The target was a dehydrogenase, or possibly one domain of it: MSDMDILAIASLSPNEREAKMGQLFQQLMPLSESEQVAALHNLIKEMAEKANDEQYKNLCLTNLKLAAALPDEELKRFLAVRMKASGELPKNLAERDLNLMQESLGEVDAQIRDKITRNMQ

The starting antibody Fv, with VH and VL each numbered sequentially, was: VH: EVQLVQSGAEVKKPGESLRISCKGSGYTFTDYDIEWVRQMPGKGLEWMGDIYPGDSFTTYSPSFQGHVTISADKSISTAYLQWSSLKASDTAMYYCARSSSIGLIPADYWGQGTLVTVSS VL: DIVMTQTPLSLPVTPGEPASISCKSSQSLEKLVFRPIRLTWYLQKPGQSPQLLIYWVSNRASGVPDRFSGSGSGTDFTLKISRVEAEDVGVYYCQNEKNLIITFGQGTKLEIK

Co-folded model of the target and the binder:
């Protein structure tokens, strides 16, 4: 899987971005937790280092939508892995990731926001 | 097993330079921060600053900015705390600690401490 | 910087009794879904390095007994020990991290009386 495409994915139309990230999401979910953390760490680091805020929020909005489609138990596990991957970044990059994720959560549909919020423990 | 092993105790005179070390093992050194914490005799903990060895990004407490230098050599998994000119008030125990990147959790992995005594 | 103020500074306790330690911040700390309050509790036993007890206000670190609990919001945070044991002796520190700056409280010395 070529990770150089994450910025290109951020620039796709919303429908194309959702389809492409959905494929990446399906490739991620069968991996072990440690493999998931490693893959997400690399992706988030690239986003945090290279993406502008608009690109970053596009990716976050789409990721939240796709994650919210998971059953509650799977969503809880994904959110734990996602936060762990962010926590393995340098402080300044992790702060950027958390801020932009929080901003994106405020911009998604209420149903997505409610689903994410109740599964974030 | 994650370990942080610090260099041995130091007895120095005012005006001398000093560099103490903290060697990490059992984990990927470049993926986590190293914090430095001072504890003066009979006193509480004071955060001095930290470094991310992966890119050398360094943050200092305002109280310690310009008074110490934090650095790392990632090729030997070692962080350093150094003074160019020690003062008697630098007499203290110095701890290093690995900051957990897991959910931004401070790790419970601390070095054993390095006692620095500065006296004439 | 945010100042963290602990009370009491000295806490003598009989084994088996509960204990409670207060930590107050100089500014209100806000919890958001993806931005937890980074309020941490450490124990430094006599002659030892500090050890992590509680992170994000209320989450116990691995291996920490469930007699330890943390709570709080806004400016007021509390560490509780439901039944003090002799091994709990030491100095308890609260710690906050905000805007890349870490600050400790003054410490609370828990002693067996």
């Amino acid at each position: 899987m070529s990770d150089m495409d994450i910025l290109a994915i951020a620039s796709l139309s919303p429908n194309e971005r959702e389809a492409k990230m959905g494929q990446l999401f399906q490739q991620l979910m069968p991996l072990s937790e440690s493999e998931q953390v490693a893959a997400l760490h690399n992706l988030i680091k690239e986003m945090a280092e290279k993406a502008n805020d608009e690109q970053y929020k596009n990716l976050c909005l789409t990721n939240l939508k796709l994650a919210a489609a998971l059953p509650d138990e799977e969503l809880k596990r994904f959110l734990a892995v996602r936060m762990k991957a962010s926590g393995e970044l340098p402080k300044n990059l992790a702060e950027r990731d958390l801020n932009l994720m929080q901003e994106s959560l405020g911009e998604v549909d209420a149903q997505i926001r409610d689903k994410i919020t109740r599964n974030m423990q | 097993e994650v370990q942080l092993v610090q260099s041995g105790a130091e007895v120095k005179k005012p005006g001398e330079s000093l560099r103490i070390s903290c060697k990490g093992s059992g984990y990927t050194f470049t993926d986590y921060d190293i914090e430095w914490v001072r504890q003066m005799p009979g006193k509480g903990l004071e955060w001095m600053g930290d470094i991310y060895p992966g890119d050398s990004f360094t943050t200092y407490s305002p109280s310690f900015q310009g008074h110490v230098t934090i650095s790392a050599d990632k090729s030997i998994s070692t962080a350093y705390l150094q003074w160019s000119s020690l003062k008697a008030s630098d007499t203290a125990m110095y701890y290093c600690a690995r900051s957990s990147s897991i959910g931004l959790i401070p790790a419970d992995y601390w070095g054993q401490g390095t006692l620095v005594t500065v006296s004439s | 910087d945010i100042v963290m103020t602990q009370t009491p500074l000295s806490l003598p306790v009989t084994p088996g009794e509960p204990a409670s330690i207060s930590c107050k911040s100089s500014q209100s700390l806000e919890k958001l879904v993806f931005r937890p309050i980074r309020l941490t509790w450490y124990l430094q036993k006599p002659g030892q390095s500090p050890q992590l007890l509680i992170y994000w206000v209320s989450n116990r670190a691995s291996g920490v007994p469930d007699r330890f609990s943390g709570s709080g919001s806004g400016t007021d945070f509390t560490l509780k020990i439901s039944r003090v044991e002799a091994e709990d002796v030491g100095v308890y520190y609260c710690q906050n991290e905000k805007n890349l700056i870490i600050t400790f409280g003054q410490g609370t010395k828990l002693e067996i009386k």

Every structure and effect described here came from computational prediction, and none was measured.

With VH S100R and VL L32G present, the binder's predicted hold on the target loosened. In the starting design, which served as the first template, VH Ser100 in CDR-H3 only grazed target Gly87, while VL Leu32 in CDR-L1 rested against target Gln102. The mutant could not be placed reliably on the target, so its contacts offered no explanation, and neither mutation could be singled out.

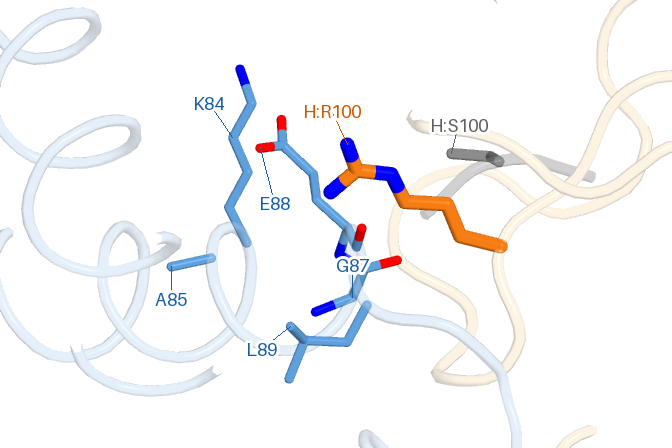
VH S100R, overlaid on the template's pose near target Gly87 and Glu88, with the old side chain gray, the new one orange and target residues blue. Throughout, dashed lines are the polar contacts of just the one model drawn; the description keeps to bonds found in a majority of the models.

The modelled interface after VH L104S was less stable. Leu104 in CDR-H3 had packed against target Gly87, which the serine hardly reached. Glycine leaves a helix backbone exposed, and a large nonpolar side chain probably covered that patch better. New contacts from VH Asp33 and VL Glu97 around target Pro90 and Lys91 did not compensate.

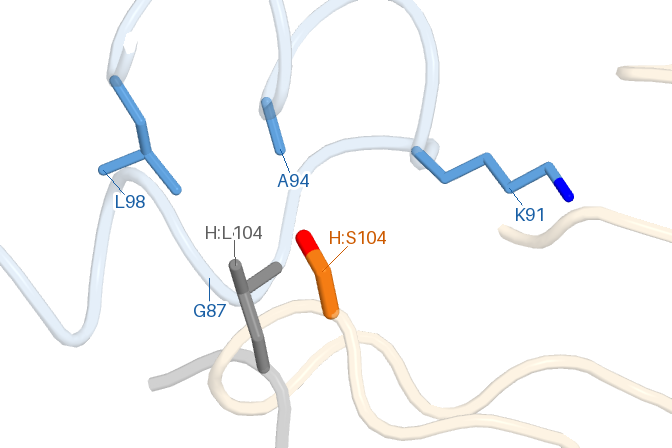
VH L104S beside target Gly87, Lys91, Ala94 and Leu98.

For VH S100R/G103L/I105P, all in CDR-H3, the consequence was a large improvement in predicted binding, and this mutant became the template. VH Gly103 had made no lasting contact, whereas the leucine lay against target Met83, Ser86, Gly87 and Leu98. VH Arg100 leaned on target Glu88, and VH position 105 stayed out of the interface. Elsewhere, VL Leu100 gained target Asn92 and VL Phe34 lost target Leu64. Filling a largely nonpolar patch with leucine was a plausible source of the gain, and proline may have stiffened the loop, but this mutant did not separate their effects.

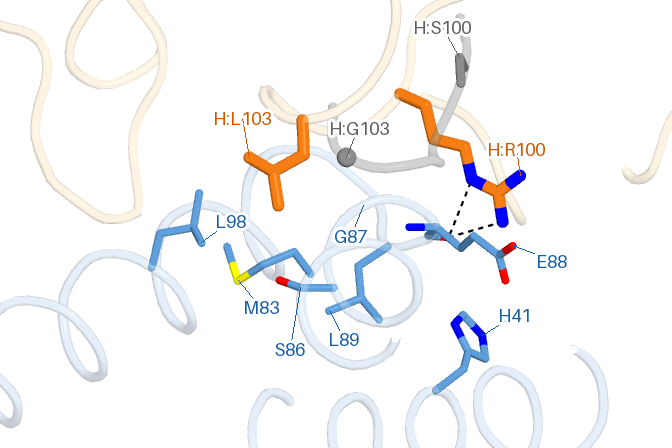
VH G103L and S100R with target Met83, Ser86, Gly87, Glu88 and Leu98.

In the case of VL I37V, computed affinity stayed about where it was, and the template kept its isoleucine. Neither side chain at this CDR-L1 position made steady contact with the target, so the loss of one methyl group apparently mattered little.

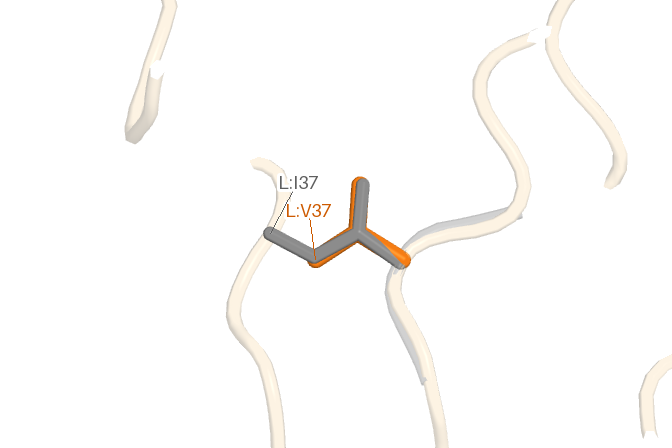
VL I37V, with no target residue near enough to be drawn.

The mutant carrying VH Y32A and VL N59K was predicted to bind better, and both mutations joined the template. These positions, in CDR-H1 and CDR-L2 respectively, had no persistent target contact before or after. The one addition was packing between VH Leu104 and target Glu88. An indirect adjustment of the loops was possible, but the contacts did not reveal which mutation helped.

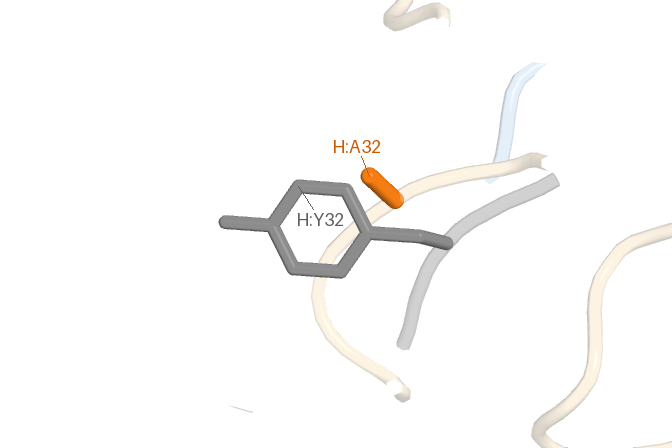
VH Y32A, with no target residue within drawing range.

When VH F57L and VL R35G/L100H were put into the binder, predicted affinity fell sharply. VL Arg35 had formed a salt bridge with target Glu95, a hydrogen bond with Asn99 and packing against Leu98; glycine kept only glancing contacts. VH Leu57 lost the phenylalanine's contact with target Asn92, and VL His100 merely brushed target Glu95, where leucine had covered Lys91, Asn92 and Glu95. Contacts around target Lys91 also shifted, its salt bridge to VH Asp50 giving way to one with VH Asp33. The loss could not be assigned to any one mutation.

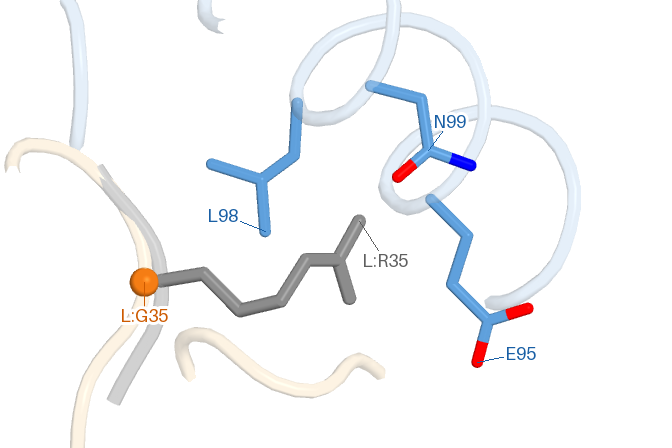
VL R35G facing target Glu95, Leu98 and Asn99.

Once VH S101N/L103A was present, the binder's modelled grip loosened greatly. VH Asn101 kept the serine's hydrogen bond to the backbone of target Gly87 and added contacts with target Leu89 and Ala94. VH Ala103, however, only skimmed the patch that leucine had filled, and VL Arg35 also came away from target Leu98. Lost nonpolar bulk seemed the likelier cause, although a cost from enlarging VH Ser101 could not be excluded.

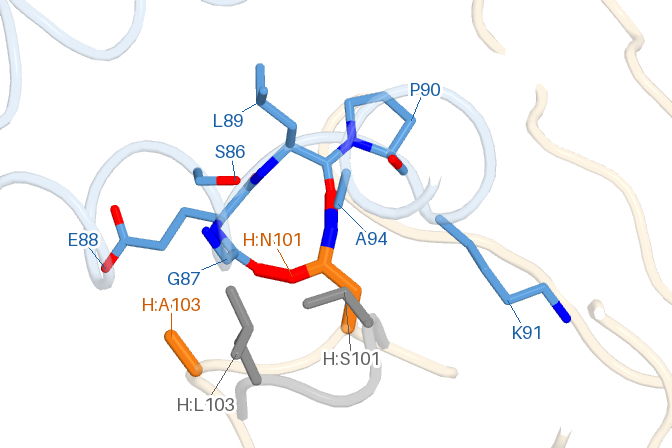
VH S101N/L103A alongside target Ser86 through Lys91 and Ala94.

The interface after VH D50W was computed to be about as stable as before, and the mutation was not carried forward. Asp50 in CDR-H2 had formed a salt bridge with target Lys91. Tryptophan instead packed against target Lys91 and Asn92, while VH Asp33 gained a hydrogen bond to that lysine's backbone. These contacts plausibly made up for the missing charge pair.

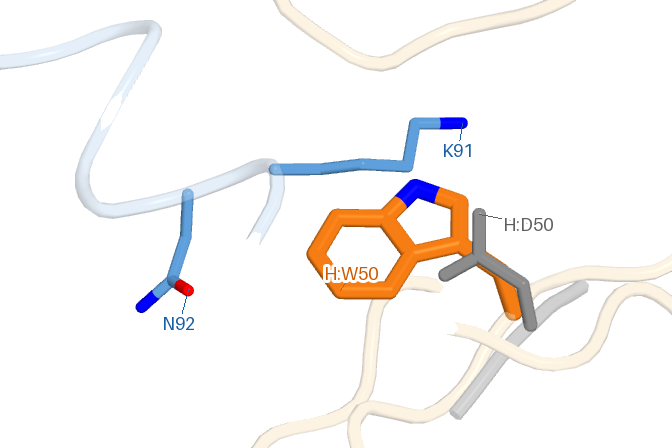
VH D50W next to target Lys91 and Asn92.

For VL V33L/F34L, the predicted consequence was much worse binding. In the template, these CDR-L1 residues covered a broad hydrophobic surface: Val33 met target Leu105, Thr117 and Met120, and Phe34 met target Met83, Met101, Gln102, Leu105, Ile116 and Met120. No dependable pose emerged for the mutant. Since both replacements were nonpolar, the result suggested that shape mattered too, whether the valine's compact branch, the flat aromatic ring or both.

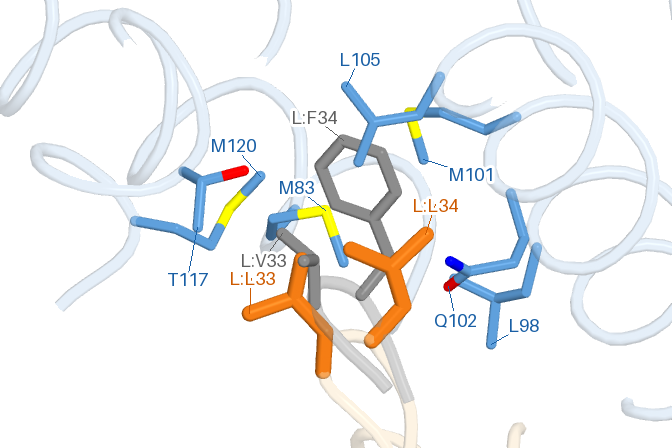
VL V33L/F34L with target Met83, Met101, Leu105, Thr117 and Met120.

In the case of VL R35D, expected affinity decreased steeply. The arginine's salt bridge to target Glu95 and hydrogen bond to Asn99 disappeared, and aspartate scarcely reached target Leu98. A short, negative side chain was probably ill suited to a site beside a glutamate. VL Arg38 paired with target Glu95 instead, and VH Ile102 gained packing on target Ala94 and Glu95, but these did not offset the loss.

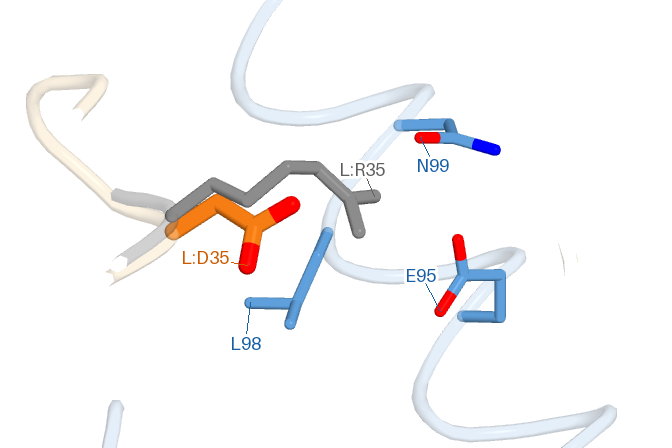
VL R35D opposite target Glu95, Leu98 and Asn99.

The VL L100Y mutant bound less well in the prediction. Leu100 in CDR-L3 had sat against target Lys91, Asn92 and Glu95, and tyrosine retained only the latter two. VL Arg35 also lost its packing on target Leu98, suggesting that the larger ring fitted awkwardly and disturbed neighbouring contacts.

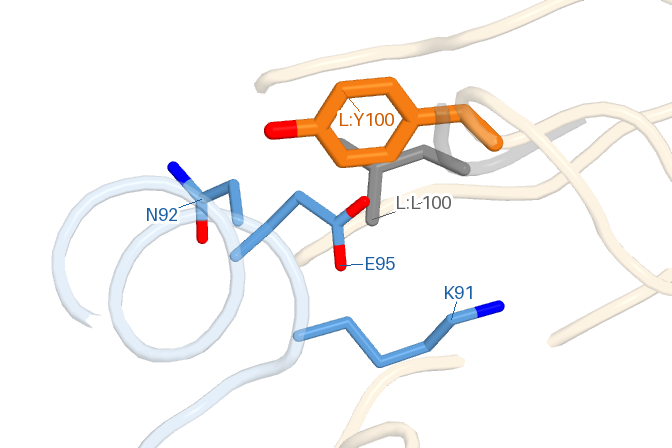
VL L100Y beside target Lys91, Asn92 and Glu95.

When VL F34N/L100Y was introduced, computed affinity fell a long way. The mutant's placement was too uncertain for its contacts to be read. The tyrosine alone had cost less, which pointed to an added penalty from VL Asn34. A small polar amide would be a poor substitute for a phenyl ring among the target's methionine, leucine and isoleucine side chains.

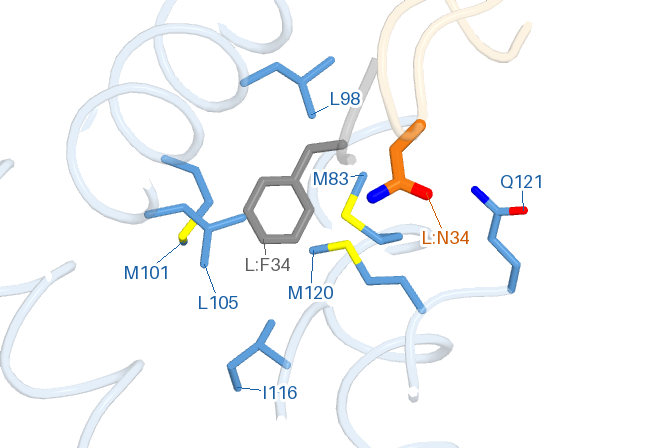
VL F34N with target Met83, Met101, Leu105, Ile116 and Met120.

With VH D33S in place, the binder's predicted hold weakened. Asp33 in CDR-H1 had packed against target Lys91, whereas serine made only marginal contact, and VH Leu104 lost target Glu88 as well. The aspartate's greater reach, and perhaps its negative charge near the lysine, appeared useful.

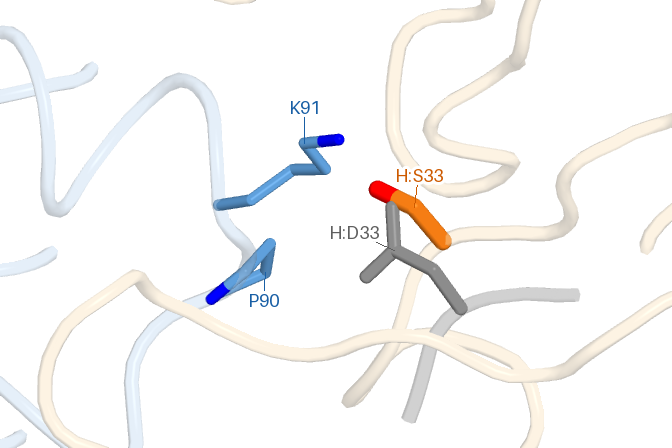
VH D33S near target Pro90 and Lys91.

The modelled interface after VL R38S was more stable, and this mutant became the template. Arg38 in CDR-L1 had formed a salt bridge with target Glu95 in the starting design, but by this stage it had no steady target contact, and serine made none either. VH Asp33 gained a hydrogen bond to the backbone of target Lys91. Removing a bulky, charged side chain may have let the loops settle, though the contacts gave no direct explanation.

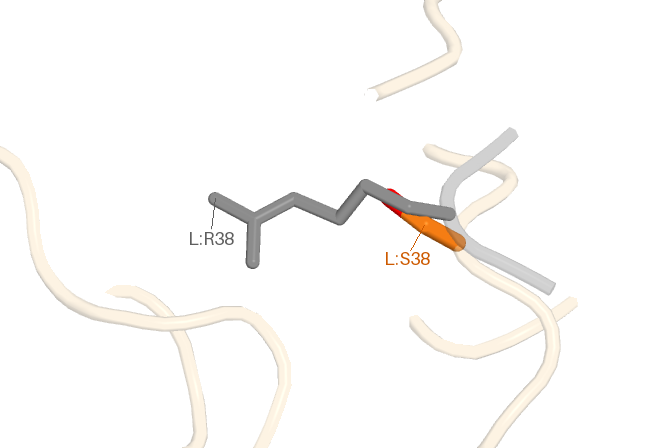
VL R38S, with no target residue close enough to appear.

As for VH S99G, predicted binding roughly held, and the template kept its serine. Ser99 in CDR-H3 had hydrogen-bonded to target Lys91, which glycine only grazed. The hydrogen bond from VH Ser101 to target Gly87 and the packing of VH Ile102 on target Leu98 also disappeared. The contacts did not explain why these losses were tolerated.

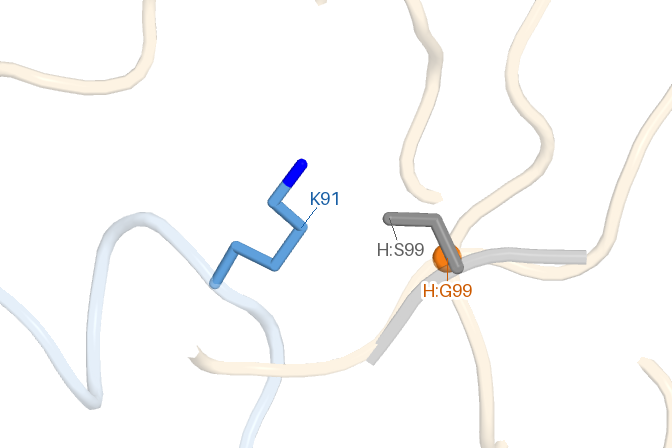
VH S99G next to target Lys91.

In the case of VL L32R/R35F, computed affinity decreased. VL Arg32 lay against target Gln102 as leucine had. VL Phe35 packed against target Leu98 and Asn99 but could supply neither the salt bridge to Glu95 nor the hydrogen bond to Asn99, and VH Ile102 lost target Leu98. The missing polar interactions were the likelier cause, consistent with the other replacements of VL Arg35, though neither mutation was tested alone.

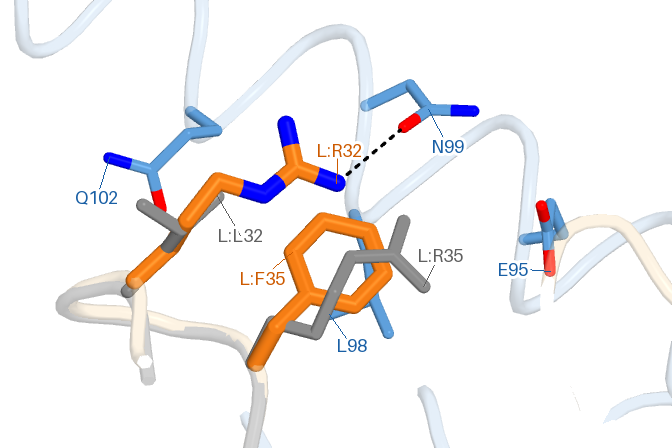
VL L32R/R35F with target Glu95, Leu98, Asn99 and Gln102.

The VH S101R mutant was predicted to bind far worse. Serine had nestled against target Gly87 and hydrogen-bonded to its backbone. Arginine moved both kinds of contact to target Glu88 and Leu89, while VH Asp33 lost its packing on target Lys91 and VH Leu103 lost target Ser86. The site probably had too little room for a long side chain, whatever new hydrogen bonds it offered.

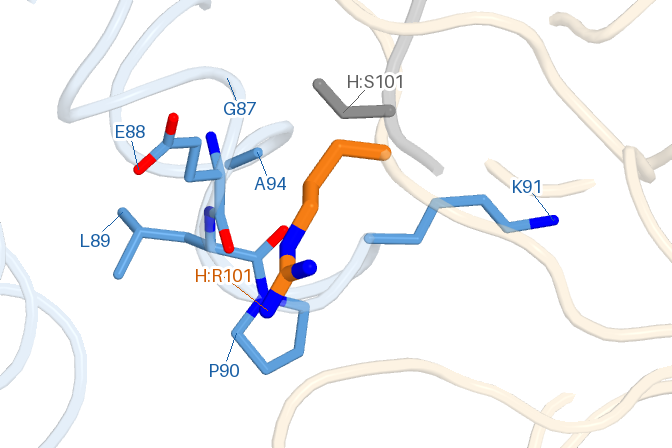
VH S101R alongside target Gly87 through Lys91 and Ala94.

The best design overall carried VH Y32A/S100R/G103L/I105P and VL R38S/N59K. Its interface was modelled with confidence, and it was predicted to bind far better than the starting design.

Its sequence was: VH: EVQLVQSGAEVKKPGESLRISCKGSGYTFTDADIEWVRQMPGKGLEWMGDIYPGDSFTTYSPSFQGHVTISADKSISTAYLQWSSLKASDTAMYYCARSRSILLPPADYWGQGTLVTVSS VL: DIVMTQTPLSLPVTPGEPASISCKSSQSLEKLVFRPISLTWYLQKPGQSPQLLIYWVSKRASGVPDRFSGSGSGTDFTLKISRVEAEDVGVYYCQNEKNLIITFGQGTKLEIK

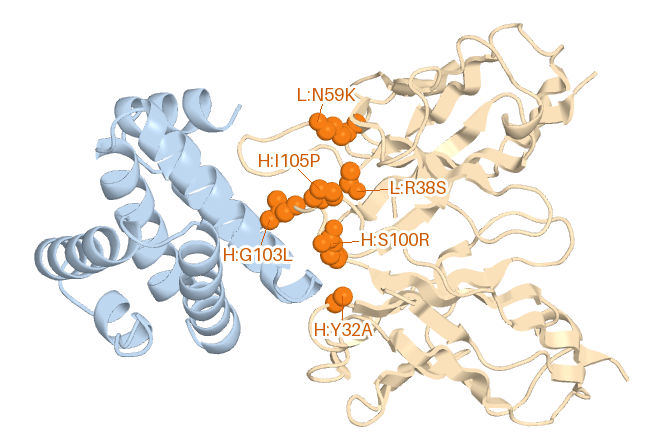
The final complex, with the target pale blue, the binder pale orange and the side chains that differ from the start as orange spheres.

The predictions favored a binder that covered the target's nonpolar helical surface with closely fitting side chains. VL Val33 and the aromatic VL Phe34 occupied the area around target Met101, Leu105, Ile116 and Met120. Leucines at VH 103 and 104 covered the area around target Met83, Gly87 and Leu98, and a small serine at VH 101 bonded to the neighbouring target backbone. Among polar contacts, the predictions favored arginine at VL 35, reaching target Glu95 and Asn99, and an acidic surround for target Lys91, supplied by VH Asp33, Glu35 and Asp50 and VL Glu97, with VL Leu100 packed alongside. That surround had some latitude, since VH D50W and VH S99G were each tolerated.

The predictions disfavored shrinking the CDR-H3 leucines or VH Asp33, enlarging VH Ser101, putting a ring at VL 100, and replacing VL Arg35 or the VL Val33 and Phe34 pair, although several of these lessons rested on combined mutations. They also favored some changes at positions without steady target contact, namely VL R38S and the pairing of VH Y32A with VL N59K, which left the main contacts intact.